# Nanobody mutations against a Sphingomonadaceae CopC domain-containing protein

Target, the CopC domain-containing protein: MPAATELTYSFPGAGTIEREPVPFVQLGFGGAVDMVTVSIIEPDNTQTELYNAATDLVPMKTNAMFAITLPTSLDAPGNYRISYTITVPGKGTTAETKSGAFSFTIDLPRQPAADTPEQGKTSKAD

Starting nanobody (sequential numbering, not an antibody scheme): EVQLVESGGGLVQAGGSLRLSCVASGIISSGDLLAWYRQPPGNERDWVATIYPSYTTYADSVKGRFTVSRDNAKNTLYLQMNSLEPEDTATYYCWDNKRRIWGQGTLVTVSS

Predicted starting complex, target first:
């Protein structure tokens, strides 16, 4: 049987190649845990905190499966890494804190940002 | 305040089908993540399926047999359960992820 702190399920699946935009992530564990933090590292190495129990109004506690919706679906191509920390509500006097991660790849055509200005244009038509 | 009320449970023969409903009494946005869980007798609550606008995910044990869907105009989440097995016997709960609330549950009993 997997330990309560073992990641046993993810969406996207660990090591998978996703061919559609990803609008949320899921983390499933071998037993009930409390989520402490979740962060995402994007292909450009930008790190963004998705969840922090210290600041969230309704903490993610005592569950084996957690879902986190993303304000903007992930669609940039490349490798993504979800990093997390959890605790197991202690039997007895100790709570264990564990960290882990899983990764996935998005394989979609690159979509250049619309905010990139055109080189050489100087006129502003009003 | 949102409350969730499940219905549609009952006794069914193995191989049969049931459709569960979960009606929300408050406003649920079309962009909210909703899920079904189940609690078999004497066991912990297990995740079954998740829906987030057009995306669905399923536990391996129900893939291909269960389908989650939603009707946003009716504030209702559905679970279509086909090819039911005795191991699907459980109390089924709907879950609102944003508000972290459960419904009261509806019992499904699958007889062999």

Every structure and binding outcome here is computed, and none has been measured.

## Step 1: Y52V, Y55F, Y58W, N97A

In the starting binder, our first reference, Y52 rests on target P23, F24 and T69. Y55 lies against target F11, P23 and F24 and hydrogen-bonds to E20 and the P21 backbone. Binder Y58 grazes target Y9, and N97 hydrogen-bonds to the target's A67 backbone.

The variant shows a large loss in predicted affinity and is dropped. No reliable pose emerges, so the damage can't be traced to one mutation.

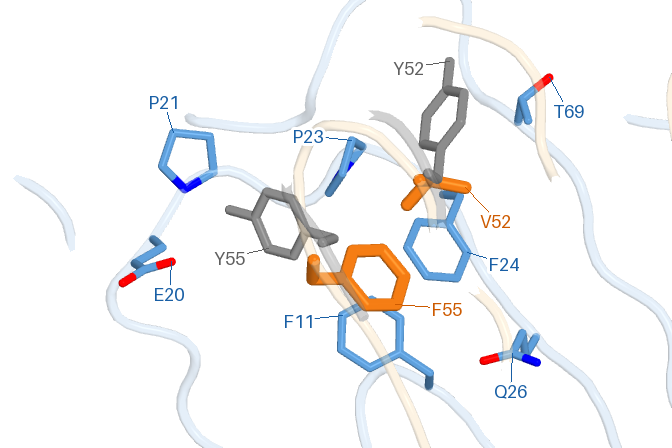
Y55F and Y52V (old side chains gray, new orange) are laid onto the reference pose near target F11, P23 and F24 (blue). In every panel, a dashed line is a polar contact in that particular model; the discussion ignores those that don't recur across predictions.

## Step 2: Y52V, Y55W, Y58F, R100E

The same tyrosines change, along with CDR3's R100, which lies on target V58 and M60 and hydrogen-bonds to the V58 backbone.

Predicted binding is sharply reduced, again without a dependable pose, and the reference stays. Shrinking residue 52, enlarging 55 or reversing the charge at 100 could each contribute.

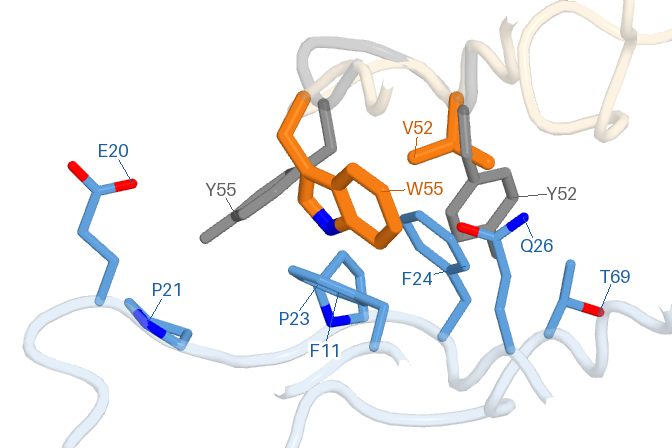
Y55W and Y52V are overlaid on the reference pose beside target F11, P23 and F24.

## Step 3: Y52L, T57I

Both sit in CDR2, where Y52 covers target P23, F24 and T69, and T57 touches target F11 and hydrogen-bonds to Q26.

The pair improves the modelled grip and is carried forward. L52 keeps P23 and F24, I57 contacts F11 and F24, and binder W47 now reaches target Q26. Aliphatic side chains plausibly suit this patch of nonpolar rings, though neither mutation is isolated.

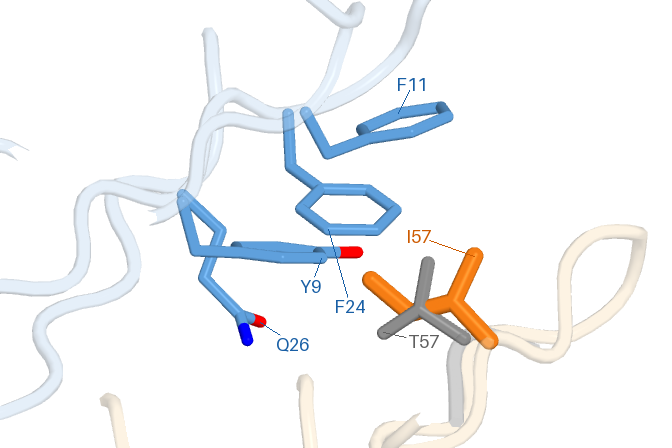
T57I is shown with target Y9, F11, F24 and Q26.

## Step 4: P53R

CDR2's P53 has no lasting contact with the target.

The prediction is favorable, and R53 joins the reference. It makes no steady contact either. Elsewhere, I57 gains target Q26, while R100 gains a backbone hydrogen bond to target K61 and loses a salt bridge to target D56. Removing proline's backbone constraint may let the binder settle differently.

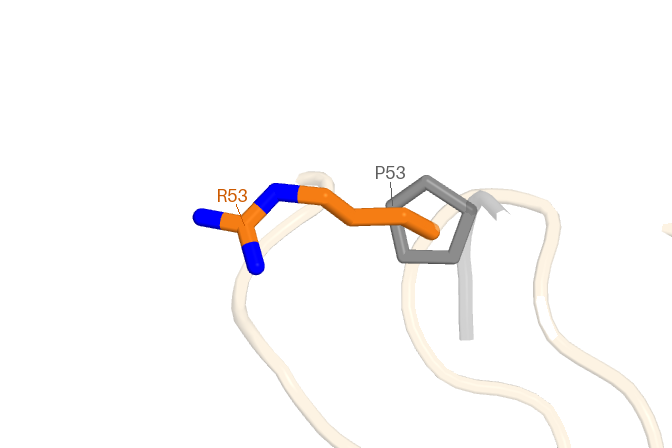
P53R is shown with no target residue close enough to draw.

## Step 5: T50A

CDR2's T50 sits against target F24 and hydrogen-bonds to Q26.

This binder should hold the target far less avidly than the reference, so T50 stays. Alanine can't make the hydrogen bond and only brushes F24, and the contacts just gained by I57 and R100 disappear. Threonine's hydroxyl and methyl probably help seat the wider interface.

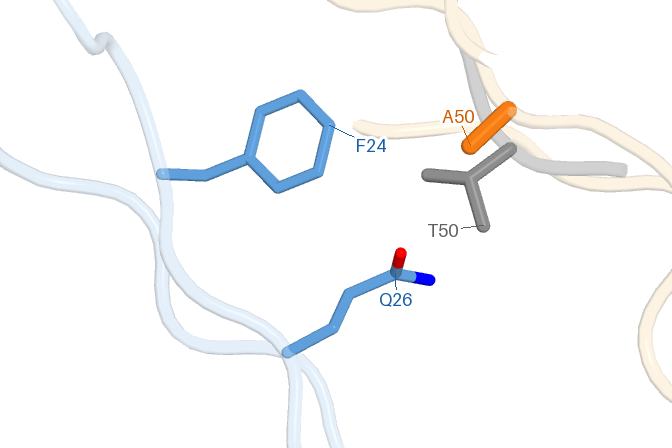
T50A is shown beside target F24 and Q26.

## Step 6: S30E, Y55F, K98A, R100Q

Binder S30 and K98 have no steady target contacts. Y55 now lies on target F11, E20, P23 and F24 without its earlier hydrogen bonds, and R100 engages target V58, M60 and K61.

The result is a gain in computed affinity, and all four are kept. E30 makes no steady contact, A98 skims target V58, and F55 retains tyrosine's partners. Q100 gives up the V58 hydrogen bond but lies along V58, M60 and K61, adding a hydrogen bond to the K61 backbone. Less positive charge near that lysine may help, but credit belongs to the set.

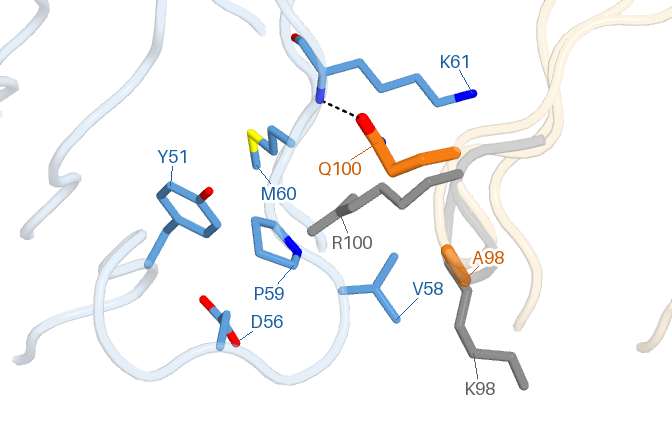
R100Q and K98A are shown near target V58, M60 and K61.

## Step 7: L33M, W95D, A98Y, Q100T

CDR1's L33 rests on target F24, A67 and T69. In CDR3, W95 grazes target K61, A98 grazes V58, and Q100 holds the V58 to K61 loop.

Modelled binding is reduced, and the set is dropped. M33 keeps leucine's partners, Y98 brushes target M60 and T69, D95 forms a salt bridge with K61, and binder W102 also meets that lysine. T100, however, hardly reaches K61. Losing glutamine's hold on the loop may outweigh the new contacts.

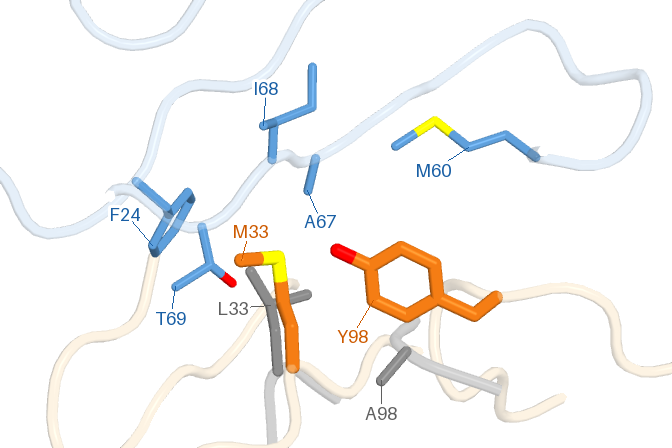
L33M and A98Y are shown with target F24, M60, A67 and T69.

## Step 8: R53K, F55Y

Binder R53 lightly touches target P23 and S73, while F55 lies against F11, E20, P23 and F24.

The predicted grip is essentially unchanged, so the reference stands. K53 has no steady contact, and Y55 keeps F11, P23 and F24 without hydrogen bonding. The ring, more than the hydroxyl, seems to matter at 55.

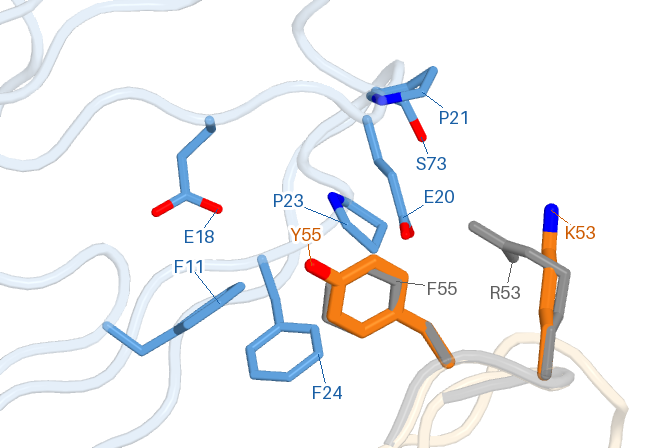
F55Y and R53K are shown near target F11, E20, P23, F24 and S73.

## Step 9: T50K, L52Y, F55W, R99K

Binder T50, L52 and F55 all touch target F24, with T50 also bonded to Q26. R99 only skims target V58.

The prediction is strongly unfavorable, with no trustworthy pose, and nothing is kept. Enlarging three side chains around F24 may crowd it, and lysine replaces the threonine that proved sensitive in step 5.

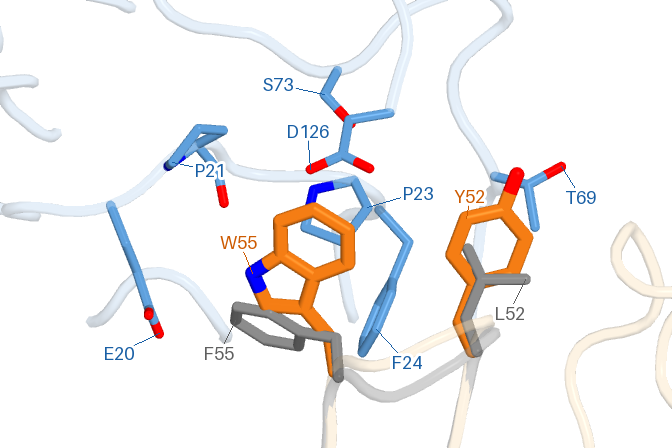
F55W and L52Y are laid onto the reference pose near target E20, P23, F24 and T69.

## Step 10: R53K, N97L

R53 grazes target P23 and S73. CDR3's N97 sits against target A67 and hydrogen-bonds to its backbone.

This binder is expected to bind far less avidly and is dropped. K53 has no steady contact, and L97 touches A67 without the hydrogen bond. I57 also loses target Q26, and Q100 loses V58. Since step 8 tolerated R53K, N97L is the likelier cause, perhaps because a greasy side chain fits poorly beside polar backbone.

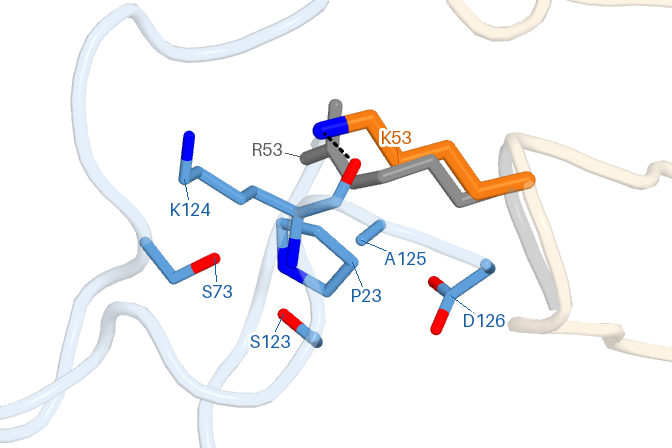
R53K is shown near target P23, S73 and the S123 to D126 stretch.

## Step 11: A98V

Binder A98 makes only glancing contact with target V58.

Computed affinity shows no real change, and A98 stays. Valine touches V58 just as lightly, while L33 loses target T69. The extra methyl groups apparently find nothing to fill.

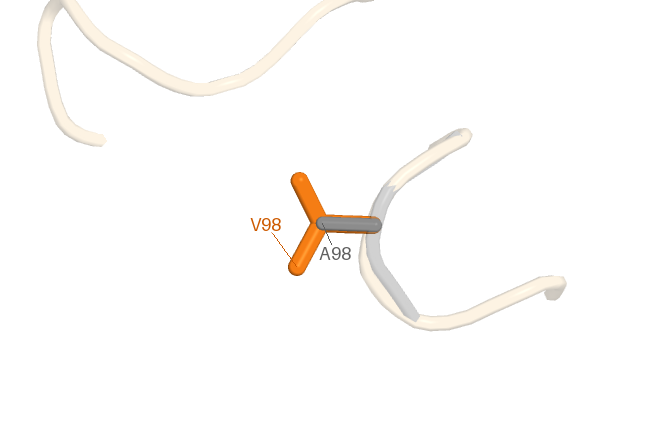
A98V is shown with no target residue near enough to draw.

## Step 12: I57L

Binder I57 rests on target F11, F24 and Q26.

Predicted binding is about unaltered, and I57 is retained. Leucine loses Q26 but keeps both phenylalanines, which suggests that exact branching matters little here.

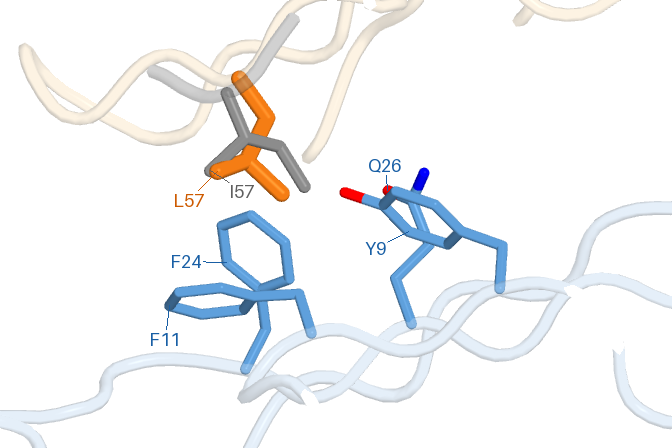
I57L is shown with target Y9, F11, F24 and Q26.

## Step 13: T50V, Q100W

Binder T50 contacts target F24 and Q26, while Q100 lies along target V58, M60 and K61, hydrogen-bonding to the K61 backbone.

The pair loosens the modelled grip and is dropped. V50 keeps F24 but has no hydroxyl for Q26, which I57 also loses. W100 spreads over target M60, K61, N63 and F66 without glutamine's hydrogen bonds. Nonpolar contact seems a poor trade for these polar links, though either mutation could be responsible.

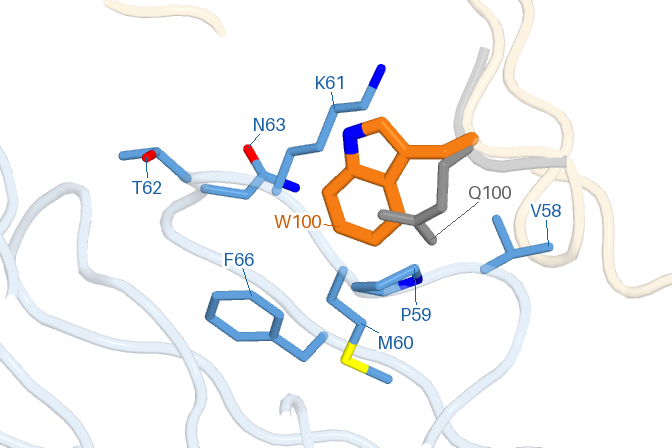
Q100W is shown with target V58, M60, K61, N63 and F66.

## Step 14: R53Y

Binder R53 sits at the edge of the interface, brushing target P23 and S73.

The mutation has no appreciable predicted effect, and R53 stays. Tyrosine finds no steady partner. This fits the idea that step 4 gained from removing proline more than from adding charge.

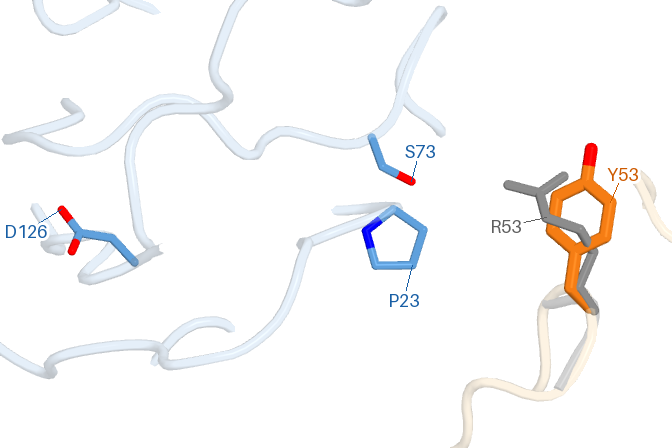
R53Y is shown near target P23, S73 and D126.

## Step 15: N97D

N97's amide hydrogen-bonds to the backbone of target A67.

The variant should bind about as avidly as the reference, which stands. Aspartate loses that bond and only grazes A67. The bond alone therefore seems not to explain step 10, and a compact, polar side chain may be what counts.

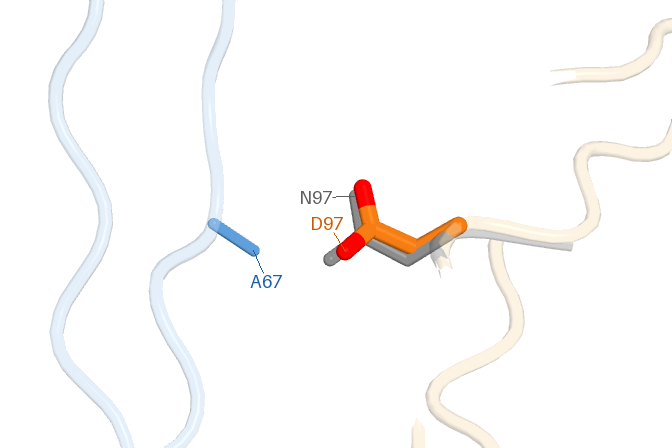
N97D is shown beside target A67.

## Step 16: I57T

This reverts binder I57, which touches target F11, F24 and Q26, to its starting residue.

Predicted affinity is about the same, and I57 stays. Threonine touches both phenylalanines and restores the Q26 hydrogen bond, perhaps offsetting its smaller nonpolar surface. That hints that Y52L mattered more in step 3, although the background has since changed.

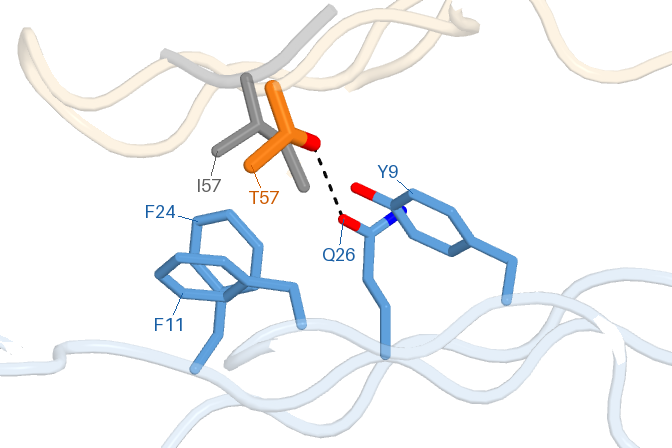
I57T is shown with target Y9, F11, F24 and Q26.

## The final design and what this target wants

The best design comes from step 6 and carries S30E, Y52L, P53R, Y55F, T57I, K98A and R100Q. It has a confidently modelled interface and is predicted to bind far better than the start.

Final sequence: EVQLVESGGGLVQAGGSLRLSCVASGIISEGDLLAWYRQPPGNERDWVATILRSFTIYADSVKGRFTVSRDNAKNTLYLQMNSLEPEDTATYYCWDNARQIWGQGTLVTVSS

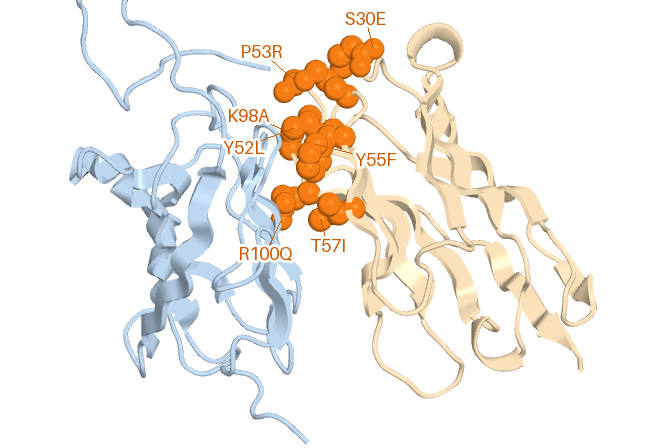
The final complex shows the target in pale blue, the binder in pale orange and the changed side chains as orange spheres.

The predictions favor mostly nonpolar cover for target F11, P23 and F24: leucine at binder 52, phenylalanine or tyrosine at 55, and isoleucine, leucine or threonine at 57. Binder L33 covers target F24, A67 and T69, while framework Y37 and W47 meet target M65, with W47 also reaching Y9 and Q26.

They also favor well-placed polar groups: threonine at binder 50 for target Q26, asparagine or aspartate at 97 beside target A67, and glutamine at 100 along the K61 backbone. Binder 53 accepts arginine, lysine or tyrosine, and 98 accepts alanine or valine.

The things to avoid are replacing T50 and returning to proline at 53. Leucine at 97, valine at 52, tryptophan at 55, and glutamate, threonine or tryptophan at 100 also look risky, though each appears only alongside other mutations.